User: The target is large ribosomal subunit protein uL22c: MSNSQSVKAVAKYIRMSPHKIRRVLDQIRGRSYQEALMILEFLPYDAKGPIWQVVHSAAANANHNYGFDKKKLIIDQIFADEGPKLKRIRPRAQGRAYKILKPTCHITVIMKENS

The starting design is a 65-residue minibinder: PSAAKIALYEDKRKEAFYQIKKYEALMEEYKDDDEKLEEYEDERDDLIVLNAQLAAFIVDLMKQQ

Folding the sequences together gives this model.
């Protein structure tokens, strides 16, 4: 069935490798919004914050823009793309040494209403 | 059966979460040691995956009631 009424949200510059965050995203893909929130409640702040925020934003947008019932929302697609590598911020006392580049990713969530 | 099984897996998930917190403290303690920081971050991230897998399994068990 074609879905012309899906809602998208993106979280950028998440400081976790795309490979590992994809394994976390696998646990909520295809689940209802309520189930996804239950799972996300158990994650630590670093992973919970961005994933929770993007899922919450998509649900809020769906409810606000289309009147979708949050109880009927399904995570239709969720995926991570590789982002730029960010230079690590060093304390001033360490001086200037070799720069360390840390991986980042961007998370995209697409929700639809399923009744 | 499902209530006892849910409690068992919740104990396993809580242990994984506790381990995550231990590695987060190590990451802060060794934040200026790039090699140790990378090692502890990698271990913490693997435990985050396990914690999420256990949480998902618990949610599935709850749906069977």
């Amino acid at each position: 069935m074609s879905n012309s009424q899906s809602v998208k949200a993106v979280a950028k510059y998440i400081r976790m490798s795309p490979h590992k965050i994809r394994r976390v995203l696998d646990q909520i893909r295809g689940r209802s919004y309520q189930e996804a929130l239950m799972i996300l409640e158990f994650l630590p702040y670093d992973a919970k914050g961005p994933i929770w925020q993007v899922v919450h934003s998509a649900a809020a947008n769906a409810n606000h823009n289309y009147g979708f019932d949050k109880k009927k929302l399904i995570i239709d697609q969720i995926f991570a793309d590789e982002g730029p590598k960010l230079k690590r911020i060093r304390p001033r006392a360490q001086g200037r040494a070799y720069k360390i580049l840390k991986p980042t990713c961007h998370i995209t969530v697409i929700m639809k209403e399923n009744s | 059966p499902s209530a006892a099984k849910i409690a068992l897996y919740e104990d396993k998930r809580k242990e994984a979460f506790y381990q995550i917190k231990k590695y987060e403290a190590l990451m802060e303690e060794y934040k200026d040691d790039d090699e140790k920081l990378e090692e502890y971050e990698d271990e913490r991230d693997d435990l985050i995956v396990l914690n999420a897998q256990l949480a998902a399994f618990i949610v599935d068990l709850m749906k069977q009631q």

What does the site look like?

Reply: The binder's two helices meet a hydrophobic target patch of Met38, Ile39, Phe42 and Pro44. The second helix also pairs its acidic residues with target Lys20, Arg31, Arg88 and Arg90. All structures here are modelled, and the binding effects are predicted from them rather than measured.

User: What do D46E and V59I do together?

Reply: Their predicted effect is negative, so the starting design remains the baseline. In the binder's second helix, Glu46 forms a salt bridge with target Arg23 instead of Lys20, while Ile59 keeps target Met38 and Ile39 but loses Glu35. Binder Asp42 also loses a backbone hydrogen bond with target Lys20. Either edit could be responsible.

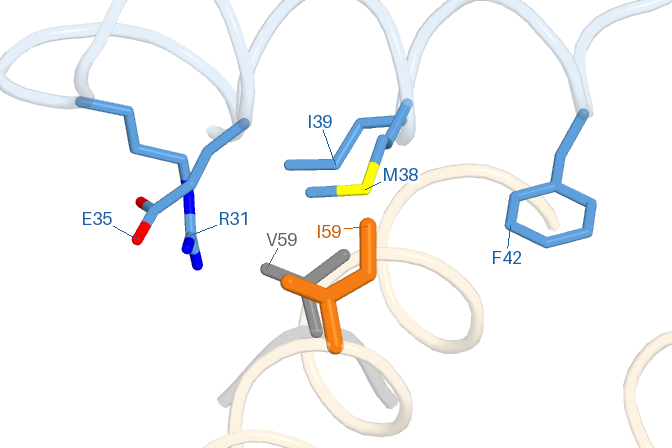
V59I, with the old side chain gray, the new one orange, and target Arg31, Glu35, Met38, Ile39 and Phe42 blue. The close-ups each come from a single predicted structure, whose polar contacts are dashed; only those that persist from model to model count as bonds in the text.

User: What about V49I?

Reply: The predicted effect is neutral, and the edit is not kept. Midway along the second helix, valine rests against target Arg23, and the larger isoleucine also reaches Lys20. Binder Asp42 loses its backbone hydrogen bond with that lysine, perhaps offsetting the gain.

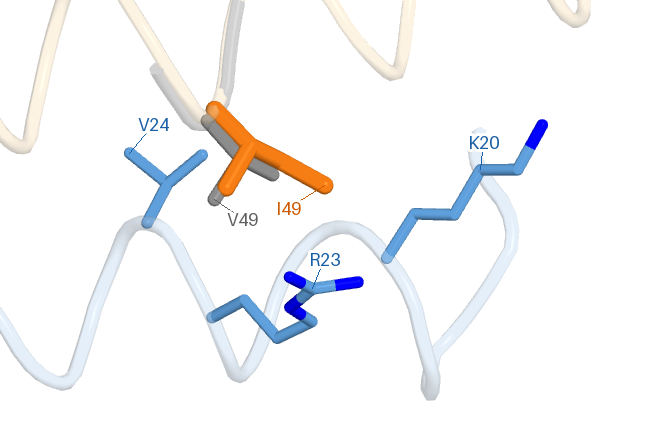
V49I beside target Lys20, Arg23 and Val24.

User: And N51L with Q64N?

Reply: Predicted binding is about the same, so the baseline stays. Binder position 51 trades a hydrogen bond to the backbone of target Phe42 for nonpolar contact with Phe42 and Leu43, possibly an even exchange. Position 64, in the binder's tail, has no lasting contact either way.

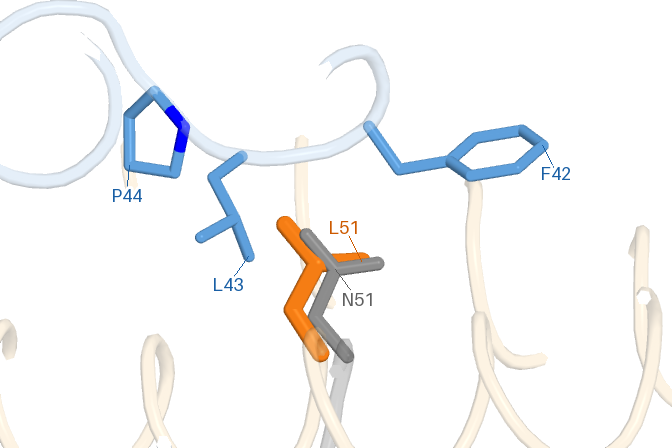
N51L beside target Phe42, Leu43 and Pro44.

User: What happens with E29A?

Reply: Essentially no change is predicted, and Glu29 stays. Neither side chain at this first-helix position engages the target steadily.

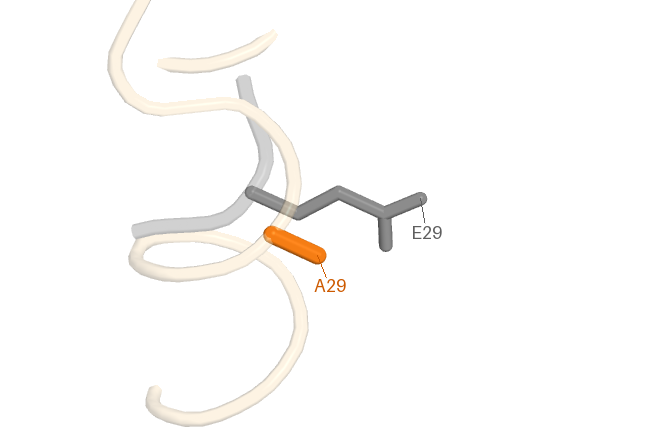
E29A, with no target residue close enough to draw.

User: How about E24L with D45E?

Reply: This design is expected to be a stronger binder and becomes the baseline. Glu24, in the binder's first helix, sits near the similarly charged target Asp46, whereas leucine is uncharged and makes no steady contact. Binder Glu45 lies against target Met16 and Lys20, as the aspartate does. Relief of repulsion is a plausible reason, although the two edits are not separated.

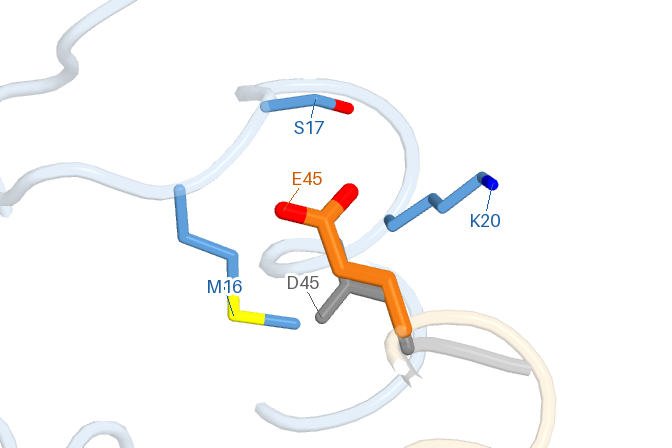
D45E beside target Met16, Ser17 and Lys20.

User: What does V49I do on this baseline?

Reply: Its predicted effect is again neutral, so valine remains. Binder Val49 now touches both target Lys20 and Arg23, and isoleucine finds no new partner. Elsewhere, binder Glu41 loses a salt bridge with target Arg88.

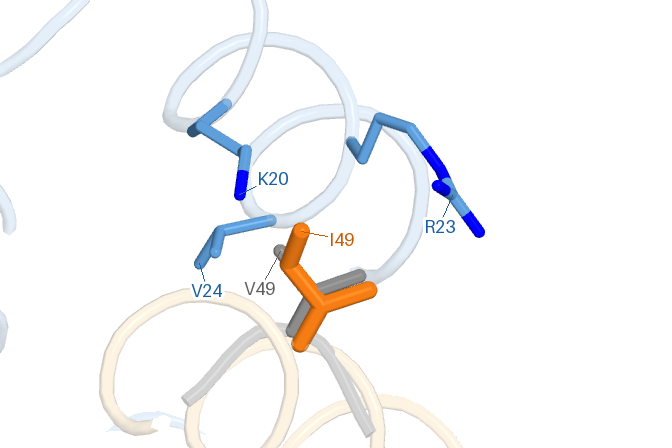
V49I among target Lys20, Arg23 and Val24.

User: And E29A on this baseline?

Reply: Expected binding holds level, and the edit is left out. Binder position 29 still has no stable partner on the target.

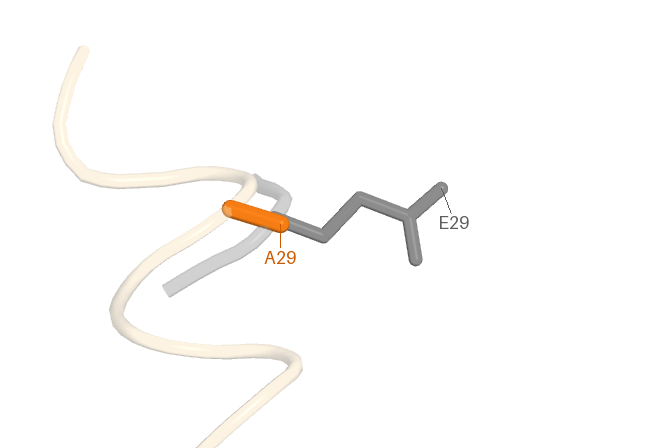
E29A, with no target residue within drawing range.

User: What comes of E45A with V49P?

Reply: The predicted effect is strongly negative, and both are discarded. Binder Ala45 keeps target Lys20 but loses Met16, while Pro49 touches target Arg23 and Val24 instead of Lys20 and Arg23. Binder Ile48 also leaves target Pro44. Proline lacks the backbone NH that a helix uses for hydrogen bonding, so distortion is likely, though shortening residue 45 may contribute.

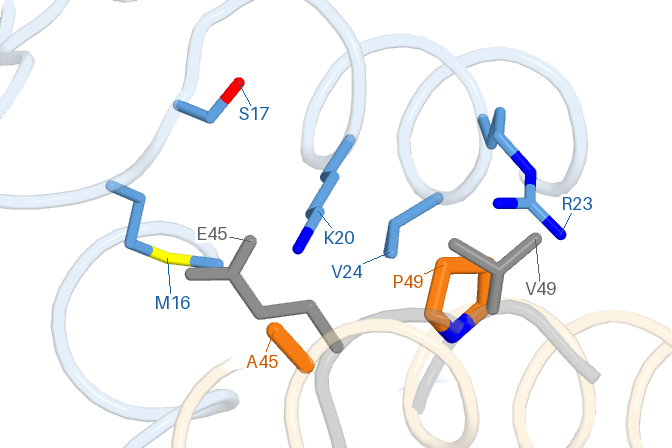
V49P and E45A with target Met16, Ser17, Lys20, Arg23 and Val24.

User: How does K31A fare?

Reply: The predicted effect is positive, and the edit joins the baseline. In the loop between the binder's helices, lysine only grazes target Arg90, and alanine brushes Arg90 and Pro91. Such light contacts explain little, but removing a positive charge near an arginine may help.

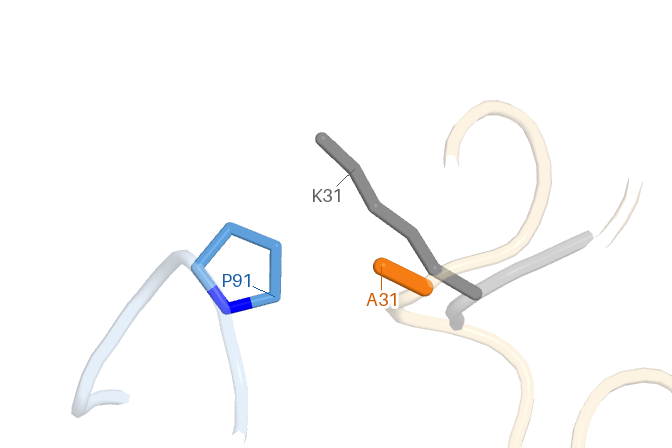
K31A near target Pro91.

User: What about L50S?

Reply: This design is expected to be a much weaker binder, so Leu50 stays. Neither residue contacts the target steadily, although binder Ile48 loses target Pro44 and other contacts rearrange. Leucine may support the binder's own fold, a job for which small, polar serine is poorly suited.

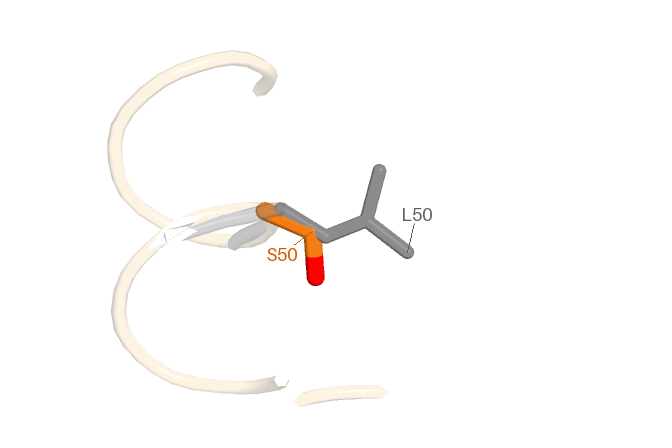
L50S, with no target residue near enough to show.

User: And I20N?

Reply: A stronger binder is expected, making this the baseline. Both side chains sit against target Pro44 from the first helix. Elsewhere, binder Tyr9 gains contact with target Met38 and Phe42, including a hydrogen bond to the Met38 backbone. Meanwhile, binder Phe17 leaves target Pro44, and binder Asn51 loses its hydrogen bond to target Phe42. The benefit may therefore be indirect, arising from how the first helix settles.

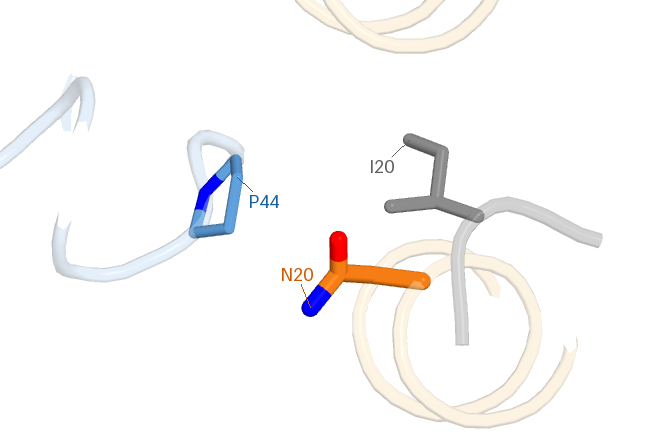
I20N beside target Pro44.

User: What do E28D and A56L do?

Reply: Their predicted effect is strongly negative, and neither is kept. In the baseline, binder Glu28 touches target Pro91 and forms a salt bridge with Arg92, while binder Ala56 nestles against target Gln27 and Ile39. The edited binder cannot be placed reliably, so its contacts are unknown. Aspartate may be too short, leucine too bulky, or both.

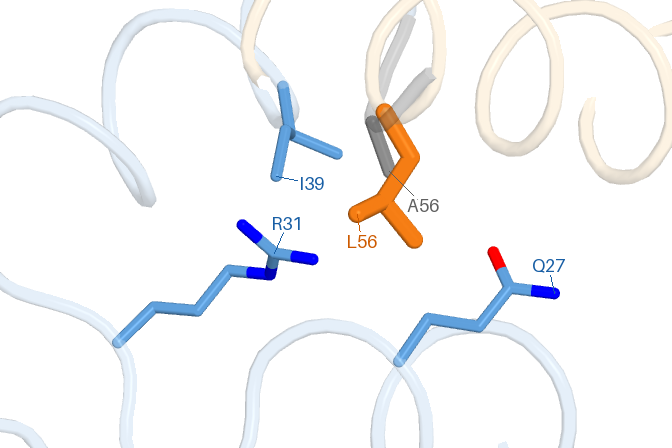
A56L with target Gln27, Arg31 and Ile39.

User: What is the outcome for A55Y?

Reply: It is expected to be a far weaker binder, so alanine stays. Both residues contact target Ile39 and Phe42, but with tyrosine the binder shifts. Despite new contacts elsewhere, its Tyr9 loses target Met38 and Phe42. This spot on the second helix probably lacks room for a large ring.

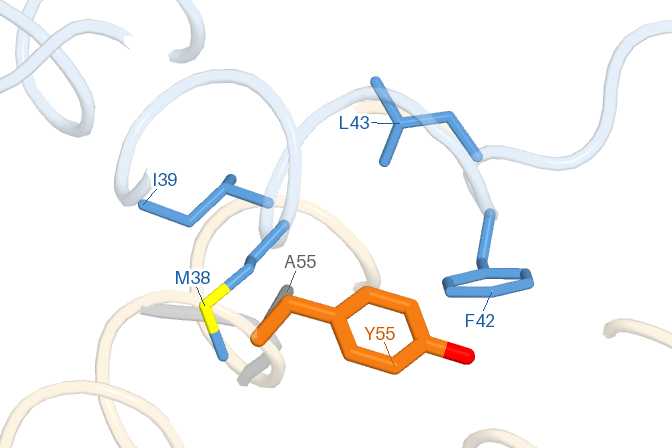
A55Y beside target Met38, Ile39, Phe42 and Leu43.

User: How about R13M with A31L?

Reply: The predicted effect is sharply negative, leaving the baseline unchanged. Binder Arg13 lies against target Glu41 and Phe42, and methionine keeps only Phe42. In the binder's loop, Leu31 loses the backbone hydrogen bond that Ala31 now makes with target Arg90. The binder also moves, and its Tyr9 disengages. Neither edit can be singled out.

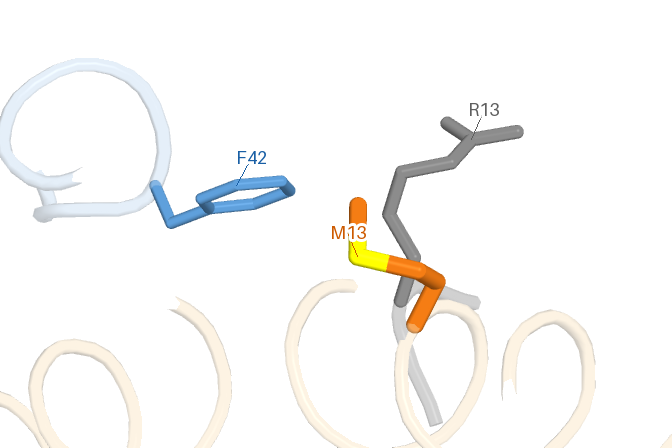
R13M near target Phe42, with the old binder laid onto the new pose.

User: And L37D with I48M?

Reply: A much weaker binder is expected, and both edits are dropped. Binder Leu37 lies along target Arg88 and Arg90, whereas aspartate only forms a salt bridge with Arg90. Binder Met48 keeps target Met16 and Pro44 and adds Val24, Leu43 and Tyr45. However, binder Ala31 and Glu38 lose their bonds to target Arg90 and Arg88, respectively. New contacts apparently need not make up for those disturbed.

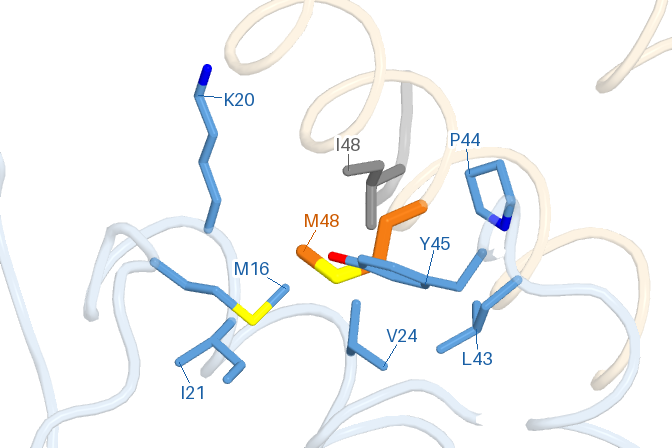
I48M among target Met16, Val24, Leu43, Pro44 and Tyr45.

User: What does L37Y do?

Reply: The predicted effect is neutral, so leucine stays. Tyrosine keeps target Arg88 but loses Arg90, and binder Glu41 loses its salt bridge with target Arg88. The position seems to tolerate a ring without profiting from it.

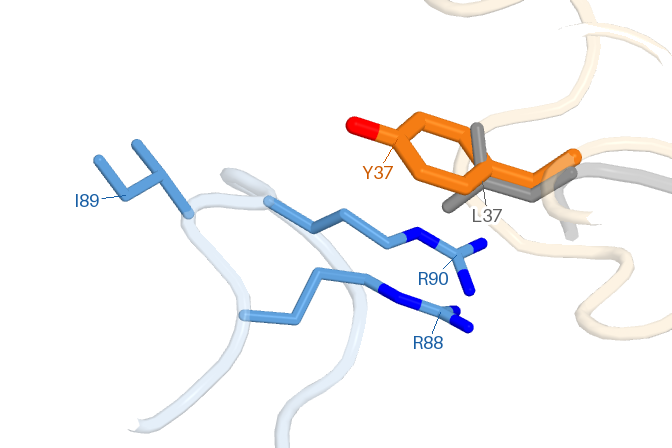
L37Y beside target Arg88, Ile89 and Arg90.

User: What about Y9K with L37F?

Reply: Together they have a strongly negative predicted effect and are set aside. Binder Lys9 loses the tyrosine's hydrogen bond and its packing against target Met38 and Phe42. Binder Phe37 keeps only target Arg88. Since the similar Tyr37 is tolerated, Y9K is the likelier cause, though it is not tested alone.

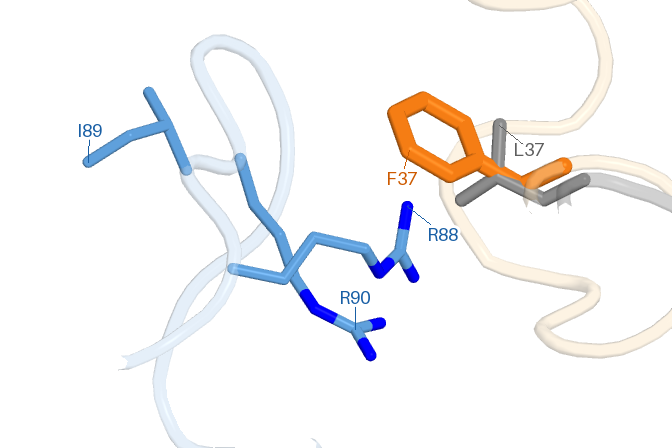
L37F beside target Arg88, Ile89 and Arg90.

User: How does R44Y fare?

Reply: Predicted binding is about level, and arginine remains. This second-helix position exchanges a salt bridge with target Asp46 for a hydrogen bond to it and contact with Pro44. Binder Ala31 and Asp34 lose bonds to target Arg90, so gains and losses may cancel.

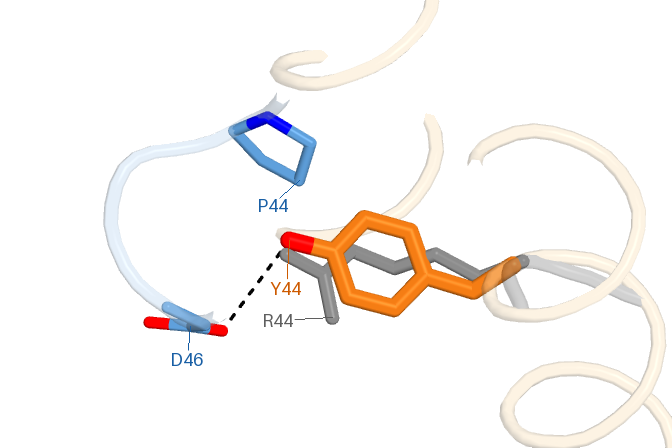
R44Y beside target Pro44 and Asp46.

User: And A52S?

Reply: The predicted effect is negligible, and the edit is not adopted. Both small side chains touch target Val24 from the second helix, and the hydroxyl finds no new partner.

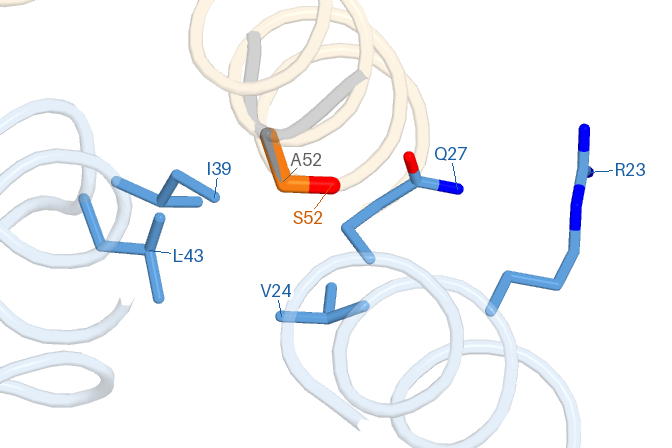
A52S among target Arg23, Val24, Gln27, Ile39 and Leu43.

User: Which design is best overall?

Reply: The one carrying I20N, E24L, K31A and D45E is expected to be a far stronger binder than the start, and its interface is modelled with confidence.

Its sequence is: PSAAKIALYEDKRKEAFYQNKKYLALMEEYADDDEKLEEYEDEREDLIVLNAQLAAFIVDLMKQQ

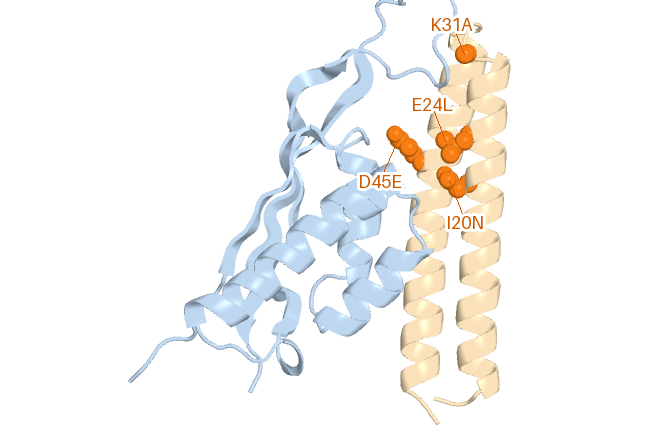
The whole final complex, with the target pale blue, the binder pale orange, and side chains that differ from the start as orange spheres.

User: What does this target want from a binder?

Reply: The predictions favor a covered hydrophobic patch with complementary charges around it. Binder Tyr9 offers a ring and a hydrogen bond at target Met38 and Phe42. Small residues at binder positions 55 and probably 56 fit against target Ile39, while binder Ile48 and Val49 supply medium-sized nonpolar side chains. On the rim, binder Glu28, Asp34, Glu38 and Glu41 face the target's arginine-rich loop, binder Asp42 and Asp46 meet target Lys20, and binder Asp60 meets target Arg31.

Within the binder, the predictions also favor asparagine at 20, alanine at 31, and Leu24 together with Glu45. They disfavor a large ring at 55 and serine at 50, even though 50 has no steady target contact. Less certainly, because the evidence comes from paired edits, they argue against proline in the second helix, bulk at 56 and the loss of Tyr9.